Student: How does a nanobody grip a helical surface where greasy side chains lie among charged ones, which are costly to take out of water? The target is a LysR family transcriptional regulator from Bacillota, possibly just one domain.

Target: MELRQLSYFTTIVNEGNISQAAKKLNISQPPLSHQMKLLEAELGVTLFERGSRHIRLTPAGKTFYDRALAILDLSQTARTELTAQKQEIQGVVRLGIISSAVDL

Starting nanobody: QVQLVESGGGLVQAGGSLRLSCAASGSISSIIVEGWYRQAPGKERELVAAILSEDGFTYYADSVKGRFTISRDNAKNTVYLQMNSLKPEDTAVYYCAALVRGRRSAYWGQGTQVTVSS

In silico complex, binder last:
């Protein structure tokens, strides 16, 4: 399972529409739909209700949305900290102070 | 405040196994997710496994899926990473990380070196 698949899933849910999610992600719909099928196969569950014009989550889909957000938050917080640490180091060095958070 | 201490790293031959431990202490009741990252020299830090505190749901990166197992012992406040079928490309510093509710930054351990020889 890749973090990209979690990001795609949460974006589809947040946009409520796969076409809008594809636009937001700057990709076409076919690879986006393919990754969702791969994700469902890996999880062994159906995340989206079939036959609906609009995105609707199954019960498993609702549960997995919360799980995906937590995993993505951990991943994004680490990336945000690295970016902030680089910016803080550059600013702090210009001001003569280095944050201890840099030692990560 | 949360403190994380990793242990269990070392040198191992390809195909071998290691078990990493991450002991948590301090204000641990607000931890919502814990994970293992790795960073090889000159590469970006990569999330390889995570476990949710509430329901124990596990995430694995494709590169380690089927070889690594994350688990949690709530009585010891310790998260484990069982690493089997190790490959030279698994060589990295492994970091434990925890995200707490209401905090925007993760707490990090100091890391433990894993070296897989061919």
């Amino acid at each position: 399972m890749e973090l990209r698949q979690l990001s795609y899933f949460t974006t589809i849910v947040n946009e409520g529409n796969i076409s809008q999610a594809a636009k937001k992600l700057n990709i076409s719909q076919p690879p986006l739909s393919h990754q969702m099928k791969l994700l469902e196969a890996e999880l062994g569950v159906t995340l989206f209700e079939r036959g609906s014009r609009h995105i609707r989550l199954t019960p498993a889909g609702k549960t997995f949305y919360d799980r995906a957000l937590a995993i993505l938050d951990l991943s994004q917080t680490a990336r945000t900290e690295l970016t902030a640490q680089k910016q803080e180091i550059q600013g702090v060095v210009r001001l003569g102070i280095i944050s201890s958070a840099v030692d990560l | 405040q949360v403190q994380l201490v990793e242990s269990g790293g070392g040198l191992v031959q390809a195909g071998g196994s290691l078990r990493l431990s991450c002991a948590a202490s301090g204000s641990i009741s607000s931890i919502i997710v814990e994970g293992w990252y790795r960073q090889a020299p000159g590469k970006e830090r990569e999330l390889v496994a995570a476990i949710l505190s509430e329901d124990g749901f596990t995430y694995y990166a494709d590169s380690v899926k089927g070889r690594f197992t994350i688990s949690r012992d709530n009585a010891k406040n310790t998260v484990y990473l069982q690493m089997n079928s190790l490959k030279p490309e698994d060589t990295a510093v492994y970091y434990c990380a925890a995200l707490v509710r209401g905090r925007r930054s993760a707490y990090w351990g100091q890391g433990t070196q894993v070296t897989v020889s061919s």

Tutor: It has to match both shape and chemistry. The structures and binding changes here are all computed, not measured. Numbering runs sequentially along each chain, without an antibody scheme.

Student: What do the binder edits G35Q and L99Y do?

Tutor: They are predicted to destabilize the complex greatly. Originally, Gly35 in CDR1 grazes target Leu74, while Leu99 in CDR3 lies against target Asp73, Leu74 and Thr77. Larger side chains may crowd this helix, but the variant has no reliable pose to inspect.

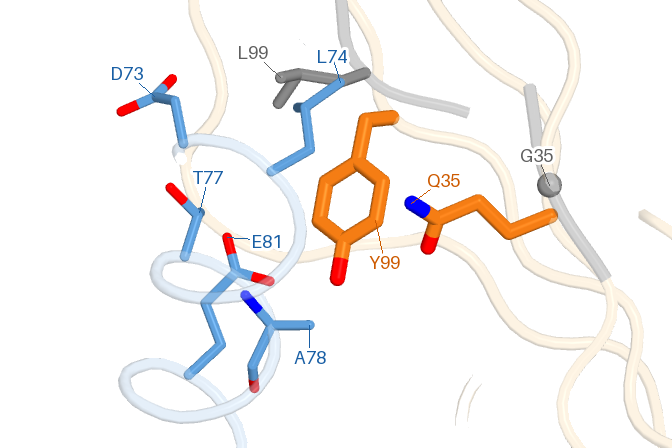
L99Y and G35Q near target Asp73, Leu74 and Thr77, with old side chains gray, new ones orange and target residues blue. Dashes in these pictures mark polar contacts in a single prediction; a bond that most other predictions lack is treated as absent in the text.

Student: And V33W with G35I?

Tutor: This pair is also predicted to destabilize it severely. Binder Val33 and Gly35 both face target Leu74, so excess bulk is a plausible cause, though the variant cannot be placed with confidence.

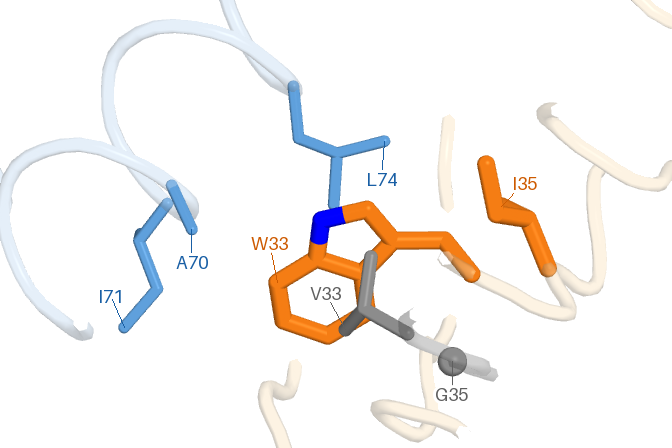
V33W and G35I beside target Ala70, Ile71 and Leu74.

Student: What about V33I with E54S?

Tutor: That variant is predicted to stabilize the complex and becomes the working design. Where valine meets only target Leu74, isoleucine also reaches Ala70 and Ile71. Its extra carbon probably buries more nonpolar surface. Binder position 54 has no lasting contact before or after, but its contribution cannot be separated out.

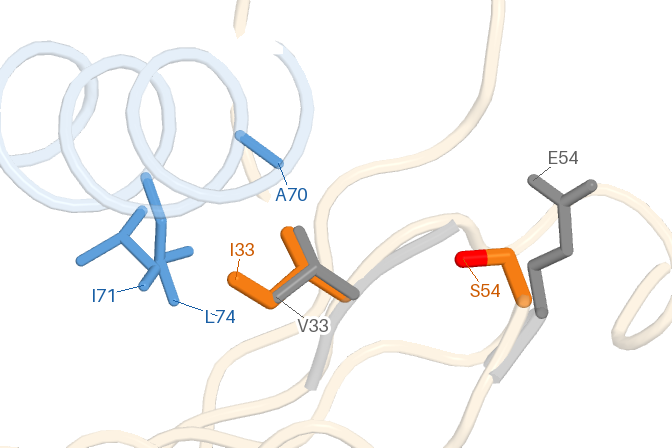
V33I and E54S with target Ala70, Ile71 and Leu74.

Student: Suppose I32K and V100L are added?

Tutor: Together they are predicted to stabilize the complex further, and both carry forward. Binder Ile32 has no steady partner, whereas Lys32 forms a salt bridge with target Asp73. Binder position 100 stays uninvolved. The charge pair is a likely explanation, although the pose also shifts and binder Ser105 eases away from target Glu81.

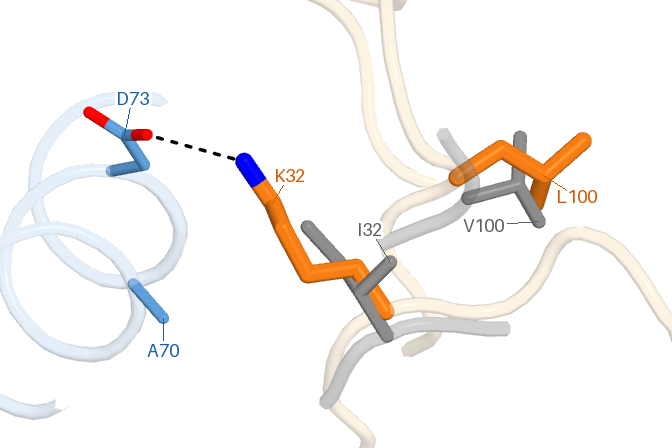
I32K and V100L with target Ala70 and Asp73.

Student: How do G35Y and L52D fare?

Tutor: They are predicted to destabilize the complex sharply, leaving no dependable pose. Leu52 in CDR2 normally rests against target Arg67, Ala70 and Ile71. Aspartate may bury a charge there, while tyrosine may not fit beside target Leu74.

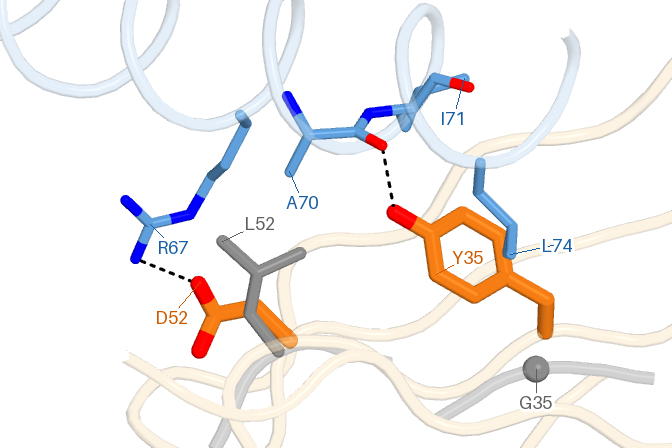
L52D and G35Y near target Arg67, Ala70, Ile71 and Leu74.

Student: And L52F with A97P?

Tutor: Strong destabilization is predicted. In a shifted pose, binder Phe52 trades target Arg67 for Leu74, and Pro97 loses alanine's faint touch on that leucine. Binder Lys32 loses its salt bridge, and Ile33 leaves target Ala70 and Ile71. Either the ring or proline's rigid backbone could be responsible.

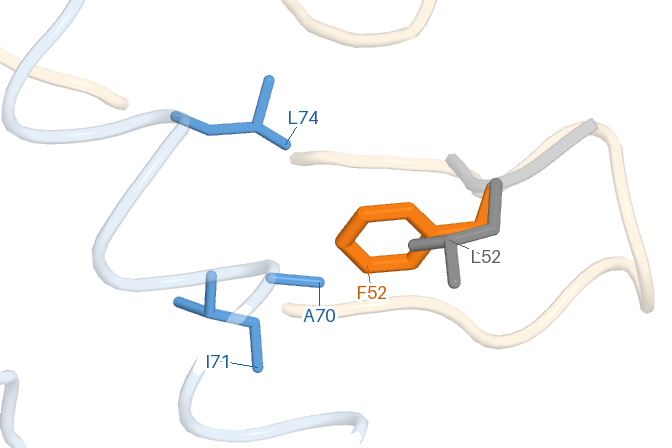
L52F near target Ala70, Ile71 and Leu74, with the old binder laid onto the new pose.

Student: What does D55P do alone?

Tutor: It is predicted to destabilize the complex greatly. Binder Asp55 pairs with target Arg67, and proline has no stable contact. A new hydrogen bond from binder Tyr37 to the backbone of target Ser75 apparently cannot compensate. Proline may also strain CDR2.

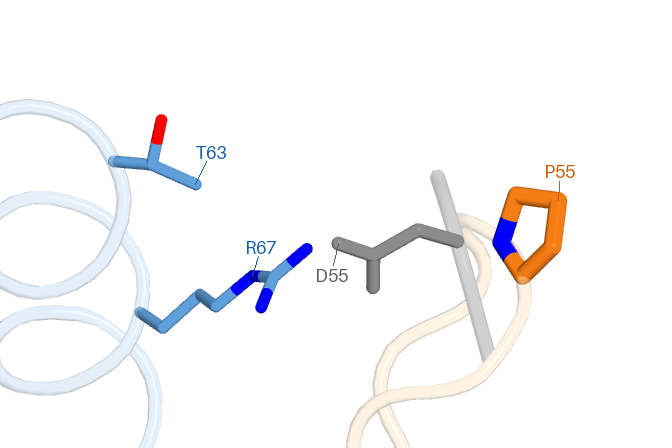
D55P beside target Thr63 and Arg67.

Student: And D55S with L99Y?

Tutor: A large destabilization is predicted, with no trustworthy pose. Serine lacks the charge that pairs with target Arg67, and tyrosine may fit less well than leucine against target Asp73 and Leu74.

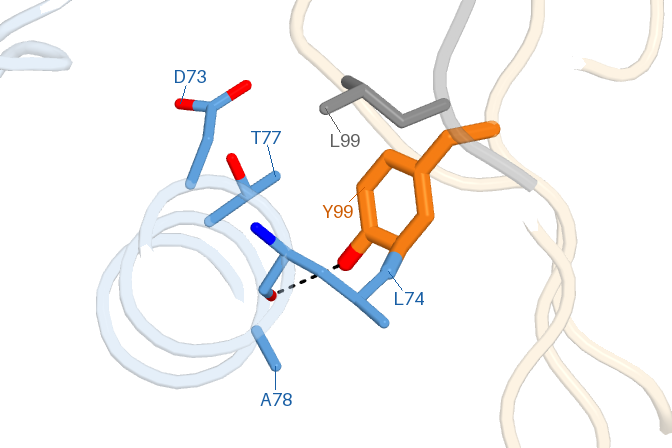
L99Y near target Asp73, Leu74, Thr77 and Ala78.

Student: What happens with F57I and Y59L?

Tutor: These are predicted to destabilize the complex heavily. Binder Phe57 covers target Phe64, Arg67 and Ile71, while binder Tyr59 covers target Met1, Leu3 and Ile71. Smaller, branched side chains may leave this patch underfilled, though their placement is uncertain.

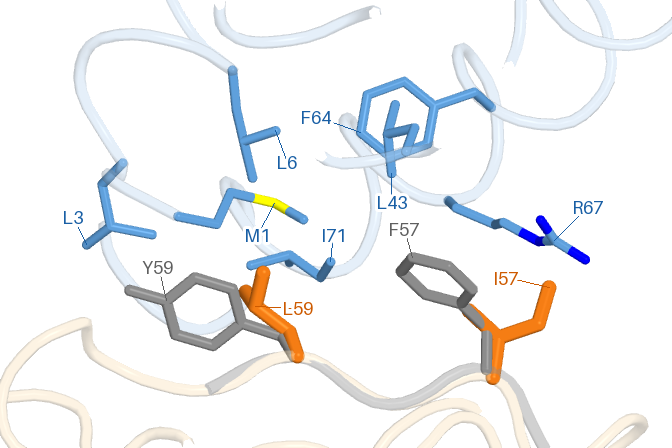
Y59L and F57I near target Met1, Leu3, Phe64 and Ile71, with the variant laid onto the earlier design's pose.

Student: And F57I by itself?

Tutor: Even alone, it is predicted to destabilize the complex greatly, again without a credible pose. Isoleucine is still hydrophobic, which suggests that the patch around target Phe64 needs the ring's size or flat shape.

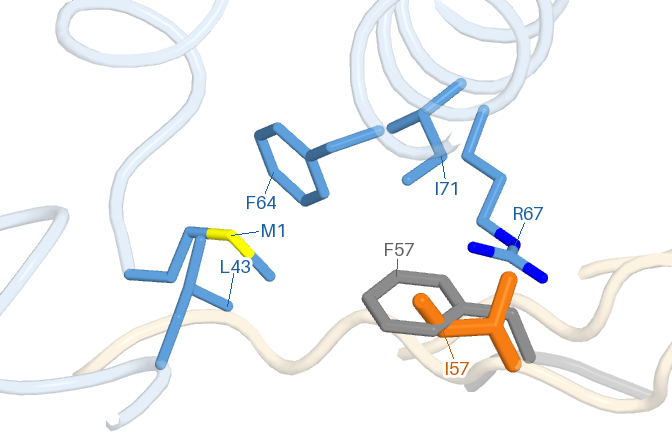
F57I among target Leu43, Phe64, Arg67 and Ile71.

Student: What about L52Y with R104Y?

Tutor: The prediction is a much less stable complex. Binder Tyr52 gains a hydrogen bond to target Asp66 but gives up Ile71, and binder Tyr104 loses the backbone hydrogen bond that arginine makes to target Thr77. The pose moves, and the salt bridge to target Asp73 and hydrogen bonds to Glu81 also disappear, probably outweighing the gain.

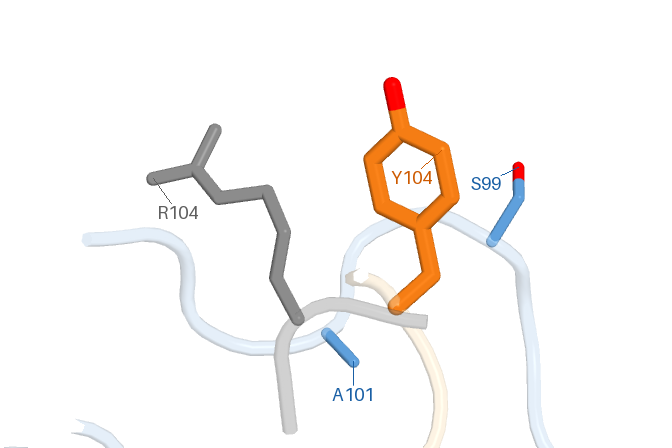
R104Y with target Ser99 and Ala101, with the old binder laid onto the new pose.

Student: How about D55N with F57L?

Tutor: They are predicted to destabilize the complex severely. No reliable pose emerges, but asparagine removes the charge facing target Arg67 and leucine removes the ring beside target Phe64. Either loss could matter.

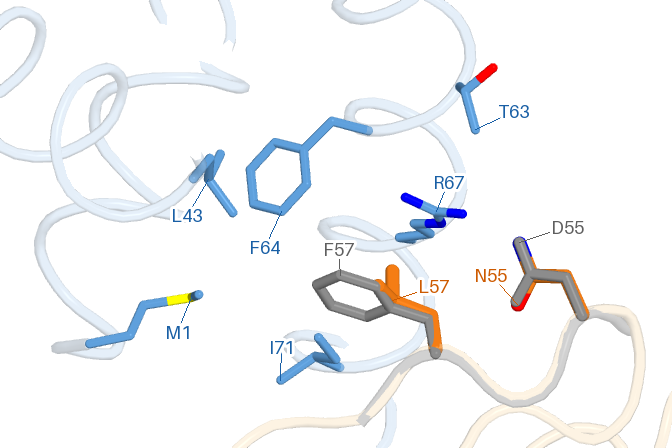
F57L and D55N near target Phe64, Arg67 and Ile71, with the variant laid onto the earlier design's pose.

Student: And A97F with A106R?

Tutor: This variant is predicted to destabilize it greatly. Binder Phe97 meets target Leu74 more fully than alanine does, and binder Arg106 adds a salt bridge to target Glu81. However, binder Lys32 and Leu99 both lose target Asp73, and binder Leu52 loses target Ala70. The local gains seem to cost the fit elsewhere.

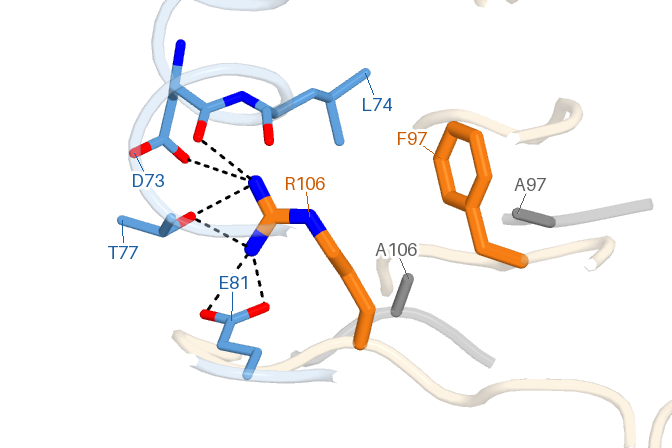
A106R and A97F near target Asp73, Leu74, Thr77 and Glu81.

Student: What does S105Q do?

Tutor: It is predicted to leave stability about unchanged and is not kept. Serine skims target Thr77 and Glu81, and glutamine only brushes Thr77, so little seems to depend on this side chain.

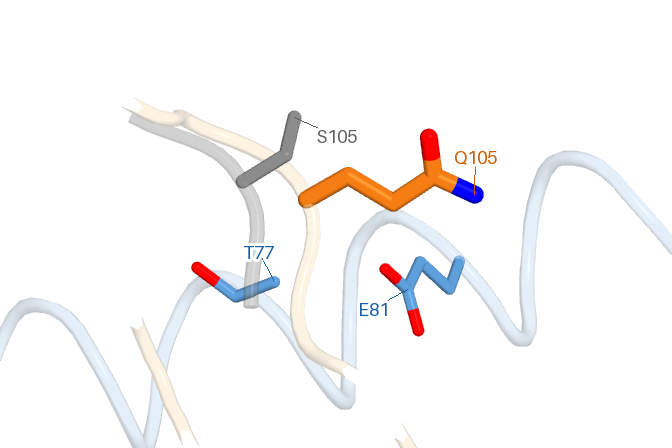
S105Q beside target Thr77 and Glu81.

Student: And A106L?

Tutor: This edit is predicted to stabilize the complex, and it joins the working design. Alanine rests on target Thr77, whereas leucine spans Leu74, Thr77, Ala78 and Glu81, keeping the backbone hydrogen bond to Glu81. It probably fills spare room along the helix. Binder Arg45 also gains contact with target Leu82, while binder Trp108 no longer leans on Glu81.

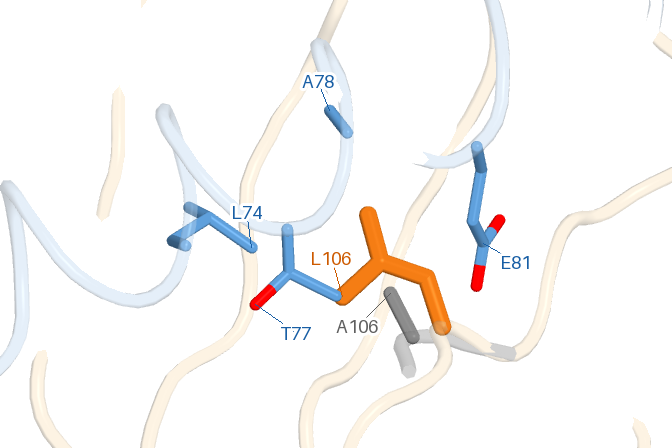
A106L against target Leu74, Thr77, Ala78 and Glu81.

Student: What about D55K with S105T?

Tutor: They are predicted to destabilize the complex strongly. Lysine loses the salt bridge to target Arg67 and may repel it, and binder Leu52 slips off target Ile71. Binder Thr105 remains as peripheral as serine, making the charge reversal the likelier cause.

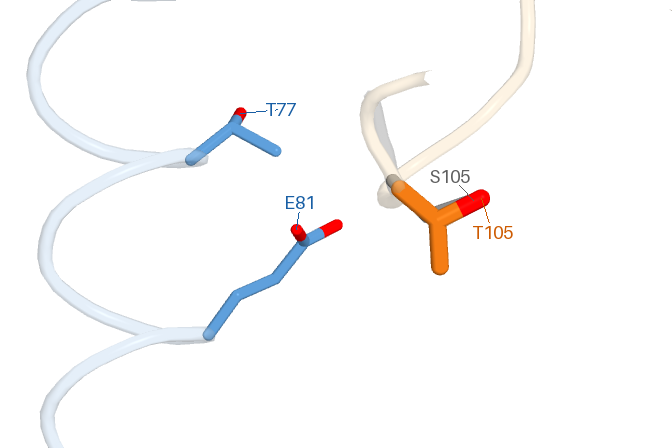
S105T beside target Thr77 and Glu81.

Student: How does G35E fare?

Tutor: A large destabilization is predicted. Glutamate presses against target Leu74, which glycine only grazes, and hydrogen-bonds to target Ser75. But binder Tyr37 loses its hydrogen bond to the Leu74 backbone, and binder Leu47 loses contact with that residue. Like the other replacements of Gly35, this suggests there is little room.

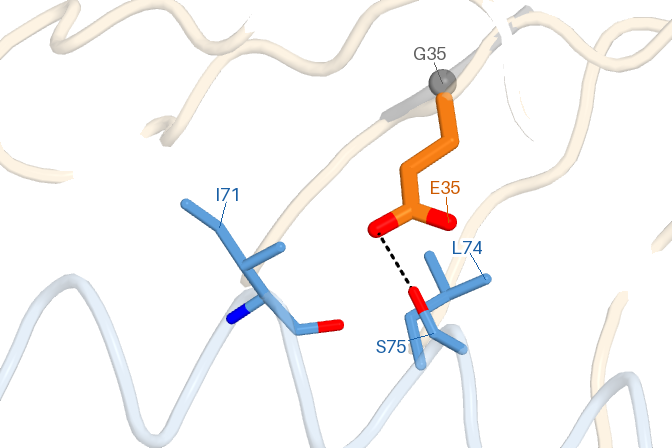
G35E near target Ile71, Leu74 and Ser75.

Student: And F57D?

Tutor: It is predicted to destabilize the complex greatly. Aspartate forms a salt bridge with target Arg67 but abandons Leu43, Phe64 and Ile71. A charge pair apparently cannot replace the nonpolar surface that the ring buries.

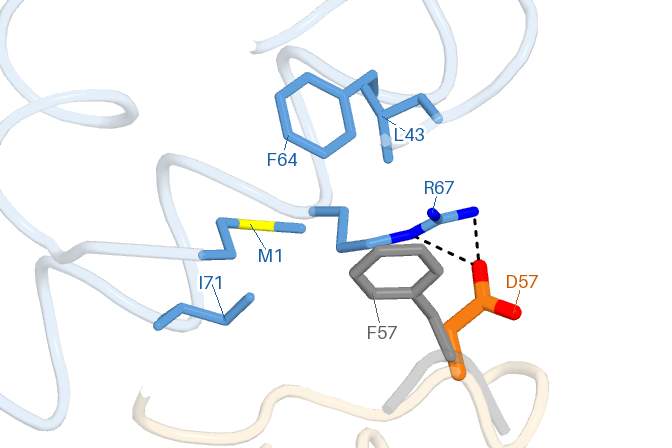
F57D among target Leu43, Phe64, Arg67 and Ile71.

Student: What do L52M and S105D do?

Tutor: The pair is predicted to destabilize the complex sharply. Methionine keeps target Arg67 and Ala70 but loses Ile71, while aspartate, like serine, only skims target Thr77 and Glu81. Leucine's branching may matter, or the acids may repel, but these small contact changes do not fully explain so large an effect.

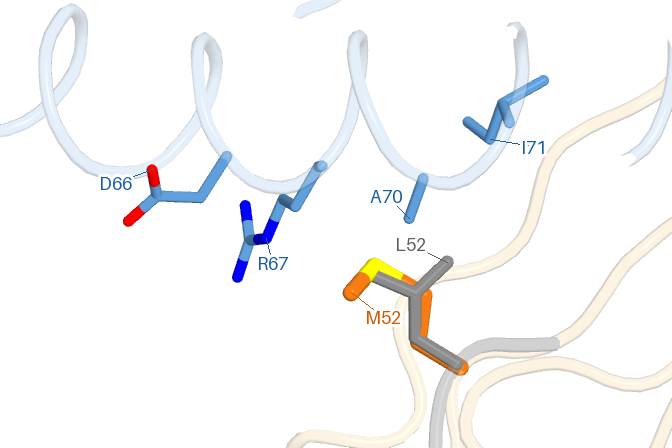
L52M near target Asp66, Arg67, Ala70 and Ile71.

Student: Which design comes out best overall?

Tutor: The one carrying I32K, V33I, E54S, V100L and A106L. It is predicted to form a far more stable complex than the starting nanobody, with a confidently modelled interface.

Final sequence: QVQLVESGGGLVQAGGSLRLSCAASGSISSIKIEGWYRQAPGKERELVAAILSSDGFTYYADSVKGRFTISRDNAKNTVYLQMNSLKPEDTAVYYCAALLRGRRSLYWGQGTQVTVSS

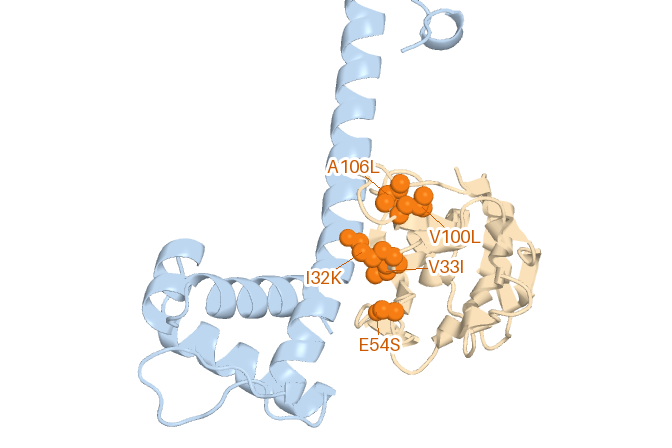
The whole final complex, with the target pale blue, the binder pale orange and side chains that differ from the start as orange spheres.

Student: So what does this target want from a binder?

Tutor: The predictions favor close nonpolar coverage of the target helix from Ala70 to Ala78, supplied by binder Ile33, Leu52, Leu99 and Leu106, although only Leu106 is supported by an edit made alone. They favor the aromatic binder Phe57 beside target Phe64, and complementary charges nearby: binder Asp55 for target Arg67, and probably binder Lys32 for target Asp73. Binder Tyr37, Tyr59 and Trp108 add hydrogen bonds.

They argue against enlarging binder Gly35, removing the ring at 57 or the negative charge at 55, and, less certainly, putting aromatic bulk at 33, 52, 97 or 99. Above all, they disfavor gaining a polar contact at the expense of the surrounding fit.